User: The target is a transcriptional regulator from Pseudomonadota: MMEVKAVIRPSKLPALRTALMETPGFPGMTVAKVEGCSAPSKTSKANIKDELTDYSAKVRVEIICNDEVAEVLMDRIVTVCQTGQVGDGVVWCTPVPKAFFIAKSTA
The starting binder is a nanobody: QLQLVESGGGLVQAGGSMRLSCAASGTGIIFDMGWHRQAPGKQRELVAKISIFRTYYDDSVKGRFTISRDNTKNTVYLQMNSLKVEDTAVYYCAAEVFSDRLSDYWGQGTQVTVSS

Co-folded model of the target and the binder:
């Protein structure tokens, strides 16, 4: 199994939830309110030094899923959540050797 | 609504190369784009598909065809090398798109003819 994680803009969560609920094999997700800090990406040769290190509200998303679904979920997270601006967040996945859905008595 | 416009088809000799393009315009979030083909008397089949993290190729085209995507232009390309007569078909661009639901969109098709 895989764990797909993301940190996204809070404003993107409603659209992401809707898109993932229509994705075959989406098992559900857990969200947490977090704060994020992005490294400066704008180039200025002299003037930009006071907008560093501010934290902003973000949402962390966590999905435990089958291996076959992980990259589809990552594709949808990036596509829905991107704006092209610094602070869009990040998505990643890690292997999970053992996972069990607690309510799986129906599967 | 989304529109897909194919270009780049035509006549080519076997062993030759050709590049198809498909430009998407309109509204909606494009999850993937790809190419299907339909030879005379045959069913339409998926040839190649691309999303951010995944590519798919039909076994009959692996190593010969390459799909790529320019996200800044919402354009997908199919580079077709080492073409065979069996590759002769109408090639259709397709996209899986989300707005308020998932929907599939199709281009008009472009003819590819490979002569021996």
């Amino acid at each position: 199994m895989m764990e797909v994680k993301a940190v996204i803009r809070p404003s993107k969560l409603p659209a992401l939830r809707t898109a993932l609920m229509e994705t075959p094999g989406f098992p559900g997700m857990t969200v947490a309110k977090v704060e994020g800090c992005s490294a400066p990406s704008k180039t200025s040769k002299a003037n930009i030094k006071d907008e560093l290190t501010d934290y902003s509200a973000k949402v962390r998303v966590e999905i435990i899923c089958n291996d076959e679904v992980a990259e589809v979920l990552m594709d949808r997270i990036v596509t829905v959540c991107q704006t092209g601006q610094v602070g869009d967040g990040v998505v990643w996945c890690t292997p999970v050797p053992k996972a069990f859905f607690i309510a799986k008595s129906t599967a | 609504q989304l529109q897909l416009v194919e270009s780049g088809g035509g006549l080519v000799q076997a062993g030759g190369s050709m590049r198809l393009s498909c430009a998407a315009s309109g509204t909606g979030i494009i999850f993937d784009m790809g190419w299907h083909r339909q030879a005379p008397g045959k069913q339409r089949e998926l040839v190649a598909k691309i999303s951010i993290f995944r590519t798919y190729y039909d076994d009959s085209v692996k190593g010969r065809f390459t799909i790529s995507r320019d996200n800044t232009k919402n354009t997908v390309y199919l580079q077709m090398n080492s073409l065979k007569v069996e590759d002769t078909a109408v090639y259709y661009c397709a996209a899986e798109v989300f707005s308020d639901r998932l929907s599939d969109y199709w281009g008009q098709g472009t003819q590819v003819t490979v002569s021996s």
Where do they meet?

Expert: At a mostly helical site, numbered here sequentially along each chain rather than by an antibody scheme. The binder's CDR1 rests against target R76, T79 and V80. CDR2 reaches target E71, M74, V78 and V91 and hydrogen-bonds to D75. CDR3 meets target T18, A19, E22 and R76. All structures and binding effects are computed, with no experimental measurement behind them.

User: Taking each variant against the best design so far, what does S51K do to the binder?

Expert: S51 hydrogen-bonds to target D75. The substitution is predicted to be deleterious, so serine stays. No reliable pose emerges; lysine may be too long here, despite its complementary charge.

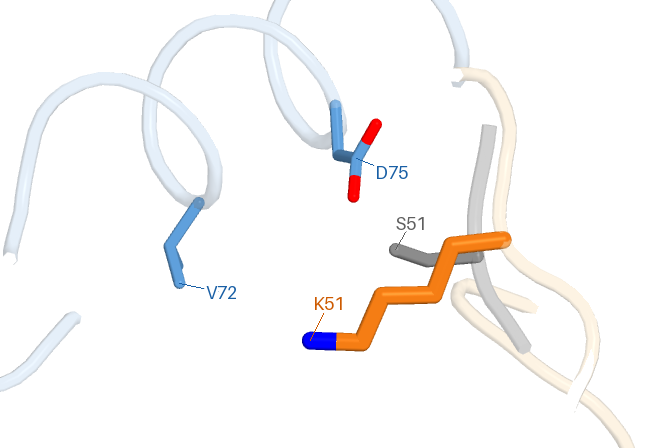
S51K near target V72 and D75, with the old side chain gray, the new one orange and target residues blue. The close-ups each come from a single predicted structure, whose polar contacts are dashed; only those that persist from model to model count as bonds in the text.

User: What about L102I?

Expert: L102 in CDR3 lies against target E22 and forms a backbone hydrogen bond with it. Isoleucine is predicted to be beneficial and is carried forward. It keeps both interactions and adds target A19, while binder I52 gains target T79. Branching closer to the backbone probably fits this helix surface better.

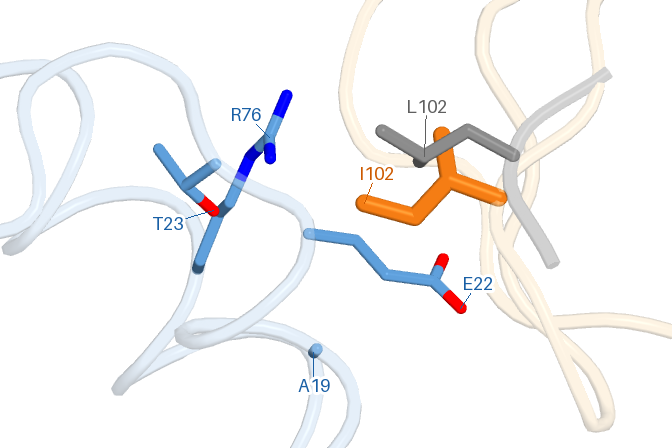
L102I beside target A19, E22, T23 and R76.

User: And R54L with E96L?

Expert: R54 in CDR2 touches target V72 and forms a salt bridge with E71; E96 in CDR3 forms one with target R76. The pair is predicted to be beneficial, and both are kept. L54 still contacts target E71 and V72, L96 only grazes target R76, and binder F53 loses target E71. The salt bridges may not repay the cost of removing water from their charges, but this variant cannot separate the substitutions.

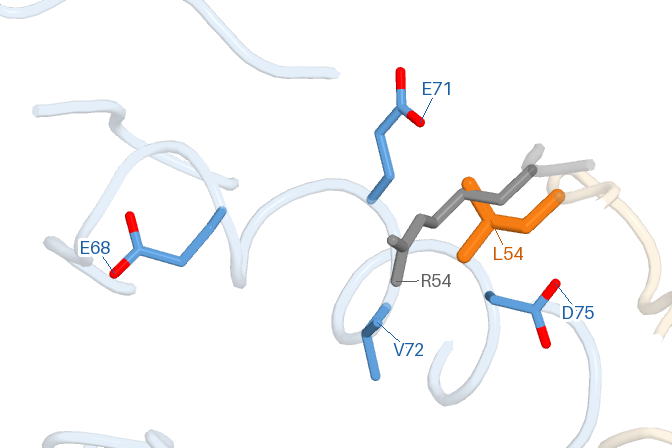
R54L near target E68, E71, V72 and D75.

User: How does S51G fare?

Expert: It removes the hydroxyl that bonds to target D75 and is predicted to be deleterious. Glycine hardly reaches that aspartate. Binder I52 gains contact with it, apparently too little to replace the hydrogen bond.

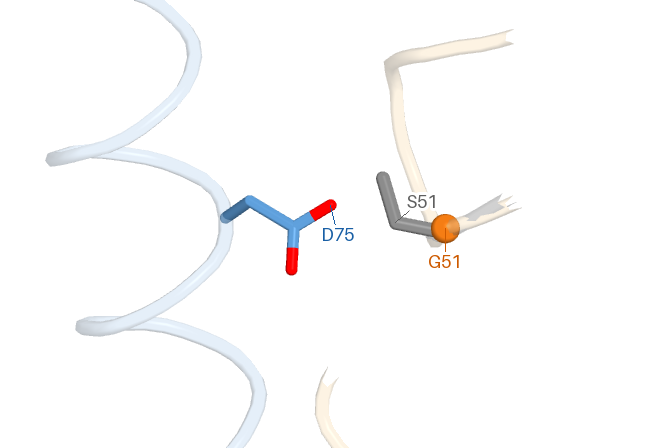
S51G beside target D75.

User: What happens with F53K and F98Y?

Expert: F53 in CDR2 lies against target M74, D75 and V78, with a backbone hydrogen bond to D75; F98 in CDR3 covers target A15, T18 and A19. This variant is predicted to be deleterious. K53 retains only the backbone bond, and Y98 loses target A15. Binder L54 gains target D75, while binder I52 loses target T79. Reduced nonpolar contact is a likely cause, though neither substitution is isolated.

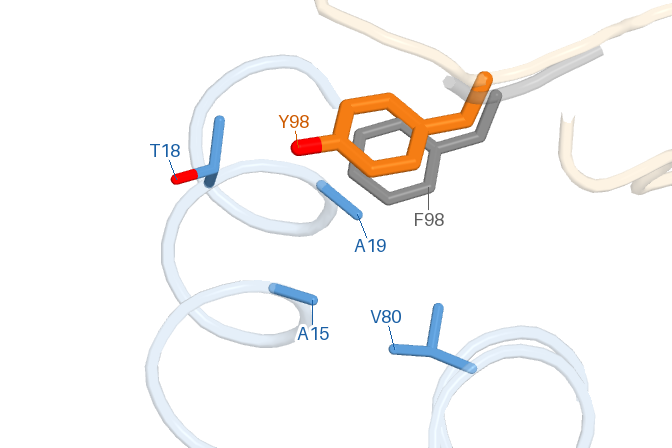
F98Y near target A15, T18, A19 and V80.

User: And S51G combined with R101G?

Expert: S51 bonds to target D75, while R101 in CDR3 only brushes target E22. Together they are predicted to be strongly deleterious. Each glycine makes minimal contact. Since S51G alone costs less, R101G seems to add to the penalty, perhaps by loosening the loop.

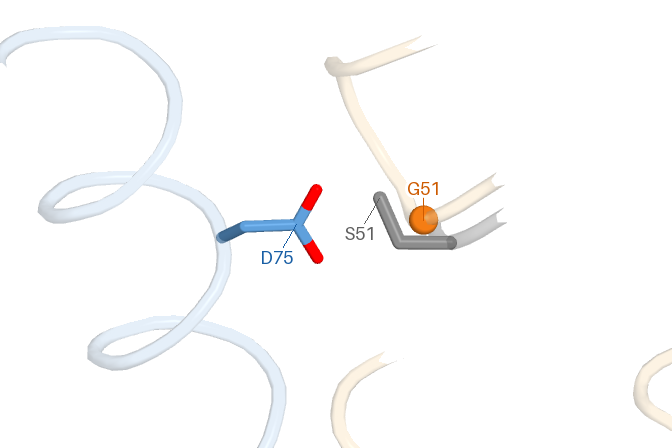
S51G with target D75.

User: What does L54R do?

Expert: L54 touches target E71 and V72. Restoring arginine is predicted to be neutral, so leucine stays. R54 regains the salt bridge to target E71 but lacks the V72 contact, apparently an even trade. This points to E96L as the source of the earlier paired gain.

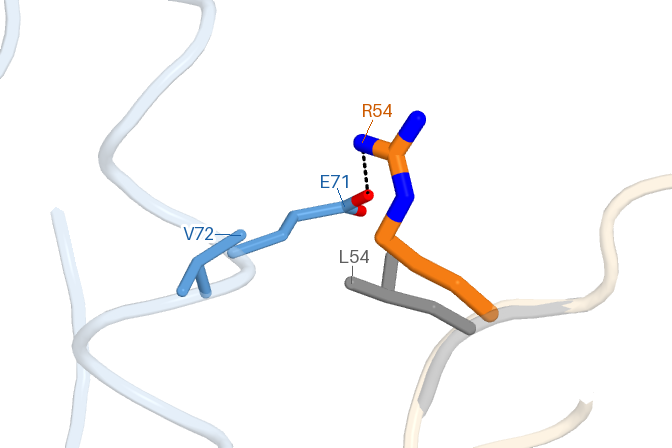
L54R beside target E71 and V72.

User: How about F31V with S51K?

Expert: F31 in CDR1 sits among target A19, R76, T79 and V80, and S51 bonds to target D75. The combination is predicted to be strongly deleterious, with no dependable pose. Valine may leave the ring's space unfilled, compounding lysine's suspected poor fit.

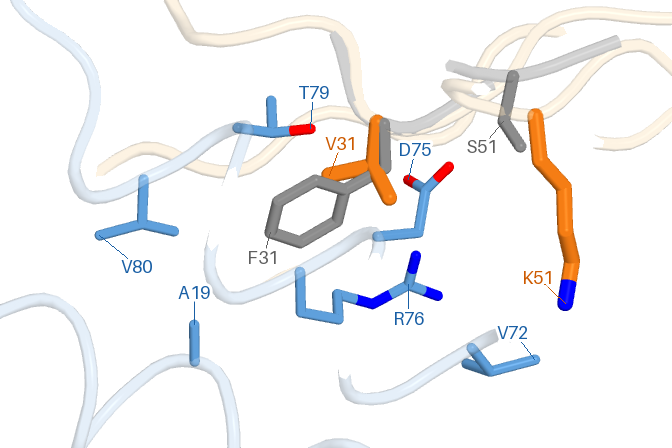
F31V and S51K laid onto the earlier design's pose, near target A19, D75, R76, T79 and V80.

User: And I29Q with R101H?

Expert: I29 in CDR1 contacts target T79, and R101 skims target E22. These substitutions are predicted to be beneficial, and both join the best design so far. Q29 keeps the contact and hydrogen-bonds to the backbone of target T79 and V80, while H101 stays peripheral. Binder F31 loses target A19, and binder I52 loses target T79. Glutamine's amide plausibly satisfies exposed backbone groups near the helix end, although histidine may contribute too.

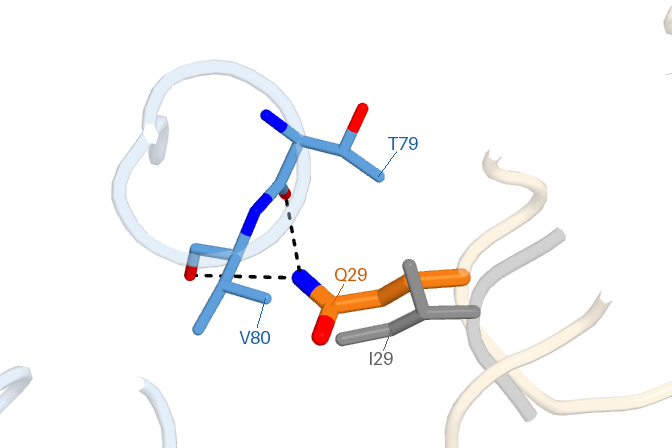
I29Q beside target T79 and V80.

User: What does I102L do in this design?

Expert: I102 touches target A19 and E22, with a backbone hydrogen bond to the latter. The reversal is predicted to be strongly deleterious. Leucine holds on to target E22 but loses A19, supporting the idea that side-chain shape matters here.

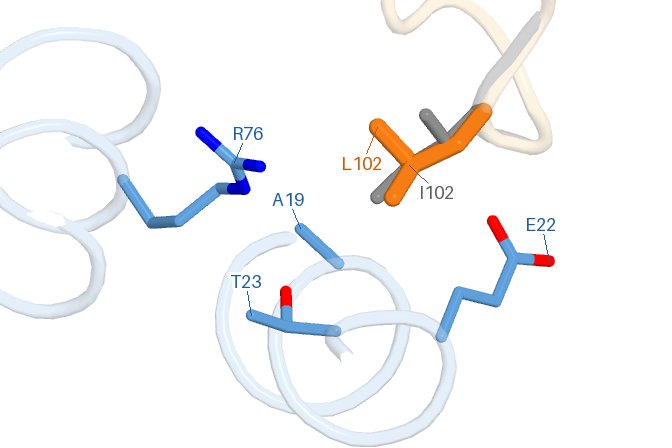
I102L near target A19, E22, T23 and R76.

User: What about F53Y and I102Y?

Expert: F53 contacts target E71, M74, D75 and V78, while I102 spans target A19 and E22. The tyrosines are predicted to be strongly deleterious, and the binder cannot be placed reliably. A buried hydroxyl at 53, extra bulk at 102, or both could be responsible.

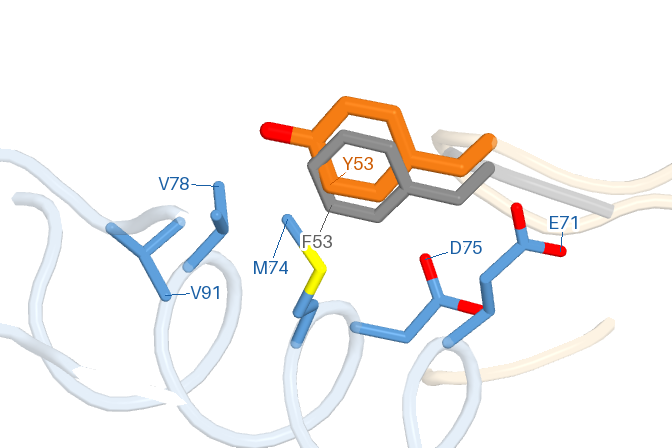
F53Y laid onto the earlier design's pose, among target E71, M74, D75, V78 and V91.

User: And S51T?

Expert: Serine's hydroxyl bonds to target D75. Threonine is predicted to be deleterious. It scarcely contacts that aspartate, and binder F53 loses its backbone bond to it as well. The added methyl group probably disturbs the local geometry.

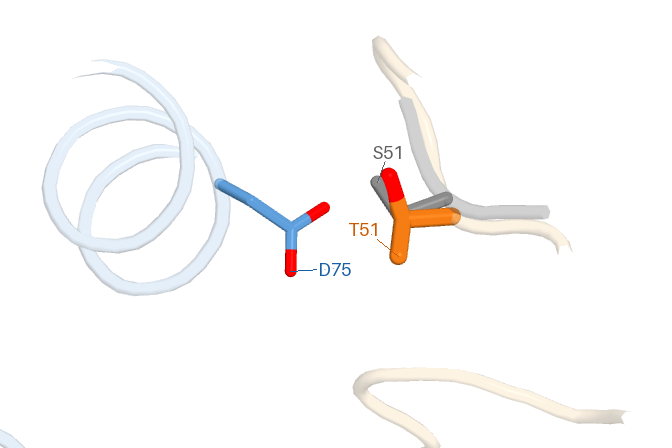
S51T next to target D75.

User: How do L96E and I102F fare?

Expert: L96 grazes target R76, and I102 meets target A19 and E22. This pair is predicted to be strongly deleterious. E96 restores its salt bridge, while F102 leaves target E22 and contacts A19, R76 and V80. Binder Q29 loses its bond to target T79, binder F31 trades target V80 for D75, and binder F53 loses target V78. The larger ring may shift the whole interface, though the returning charge could also hurt.

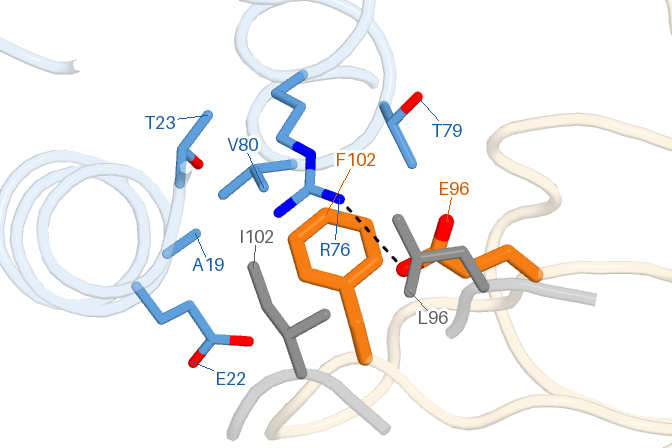
I102F and L96E near target A19, E22, R76, T79 and V80.

User: What about I30Y with F31W?

Expert: I30 in CDR1 hardly reaches target T79, whereas F31 rests on target R76, T79 and V80. The variant is predicted to be strongly deleterious and yields no trustworthy pose. Either larger side chain might crowd the interface or reshape the loop.

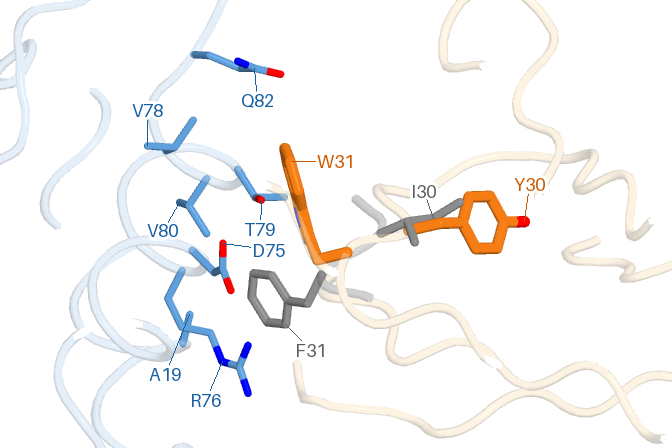
F31W and I30Y laid onto the earlier design's pose, near target A19, R76, T79, V80 and Q82.

User: And F98Q?

Expert: F98 covers target A15, T18, A19 and V80. Glutamine here is predicted to be strongly deleterious. It retains only target A19, and binder Q29 stops resting against target T79. This largely nonpolar patch appears to need a broad hydrophobic face.

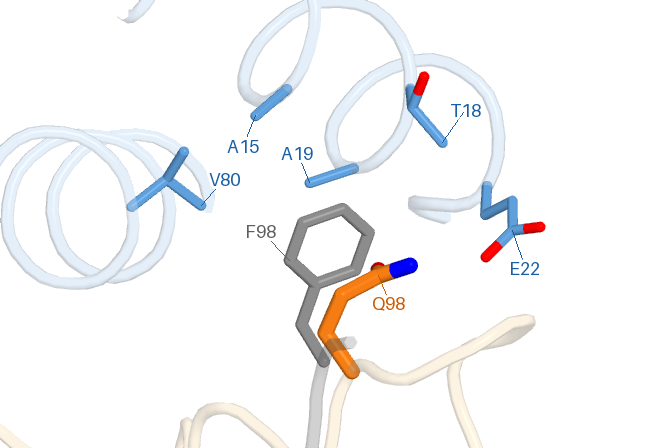
F98Q among target A15, T18, A19, E22 and V80.

User: What happens with L54R and D100G?

Expert: L54 contacts target E71, and D100 in CDR3 brushes target T18 and E22. The pair is predicted to be beneficial and is carried forward. R54 lies along target E71 and V72, while G100 remains marginal, so contacts explain little. Removing a negative charge near target E22 may help. L54R alone is neutral in an earlier background, which suggests a role for D100G without proving it.

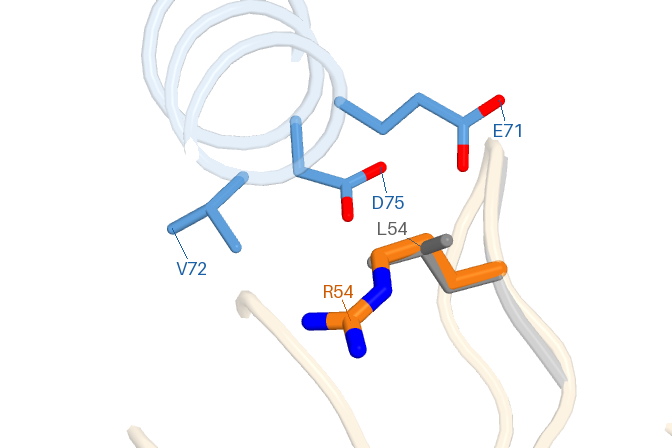
L54R near target E71, V72 and D75.

User: And R54G?

Expert: R54 lies along target E71 and V72. Glycine is predicted to be strongly deleterious, leaving no reliable pose. Since leucine and arginine are both tolerated, the position probably needs side-chain bulk or backbone restraint more than charge.

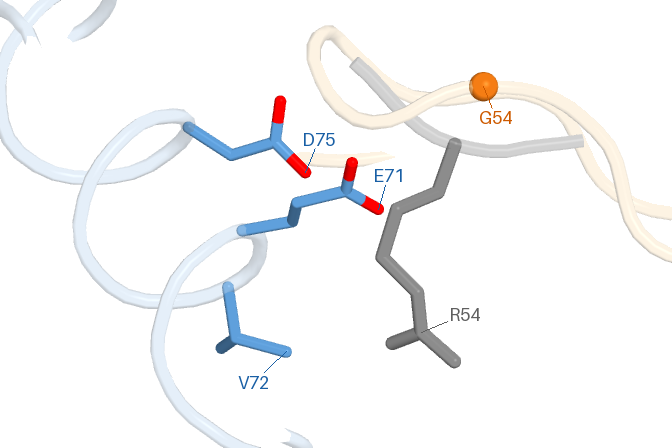
R54G laid onto the earlier design's pose, near target E71, V72 and D75.

User: Which design ranks best overall?

Expert: The one carrying I29Q, E96L, D100G, R101H and L102I, with position 54 back at arginine. Together these are predicted to be strongly beneficial relative to the start, and the interface is modelled with confidence.
Its sequence is: QLQLVESGGGLVQAGGSMRLSCAASGTGQIFDMGWHRQAPGKQRELVAKISIFRTYYDDSVKGRFTISRDNTKNTVYLQMNSLKVEDTAVYYCAALVFSGHISDYWGQGTQVTVSS

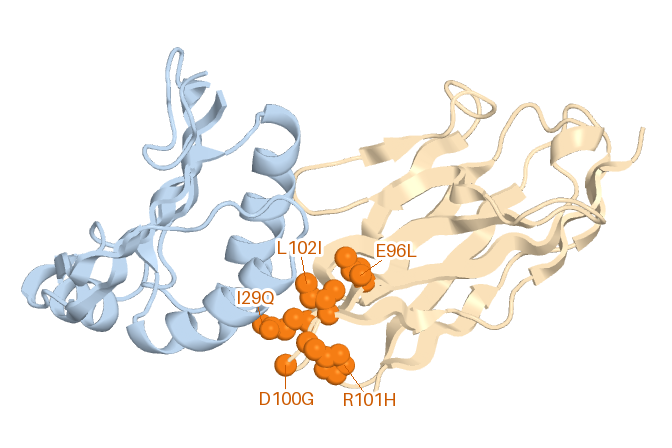
The whole final complex, with the target pale blue, the binder pale orange and side chains that differ from the start as orange spheres.

User: What does this target want from a binder?

Expert: The predictions favor hydrogen bonds to target D75 from a small serine at binder position 51 and from the backbone of I52 and F53. Around them, they favor phenylalanines: binder F31 against target R76, T79 and V80, binder F53 against target M74 and V78, and binder F98 over target A15, T18 and A19. Binder position 102 prefers isoleucine beside target E22, and position 54 accepts leucine or arginine along target E71 and V72.

With less certainty, they favor glutamine at 29 to reach the target's backbone, leucine over glutamate at 96, and glycine over aspartate at 100. They argue against lysine, glycine or threonine at 51, glycine at 54, glutamine at 98 and leucine at 102. Resizing F31, making F53 more polar, placing glycine at 101 or putting a ring at 102 also looks unfavorable, though only paired substitutions show it. An added salt bridge alone is no assurance of better predicted binding.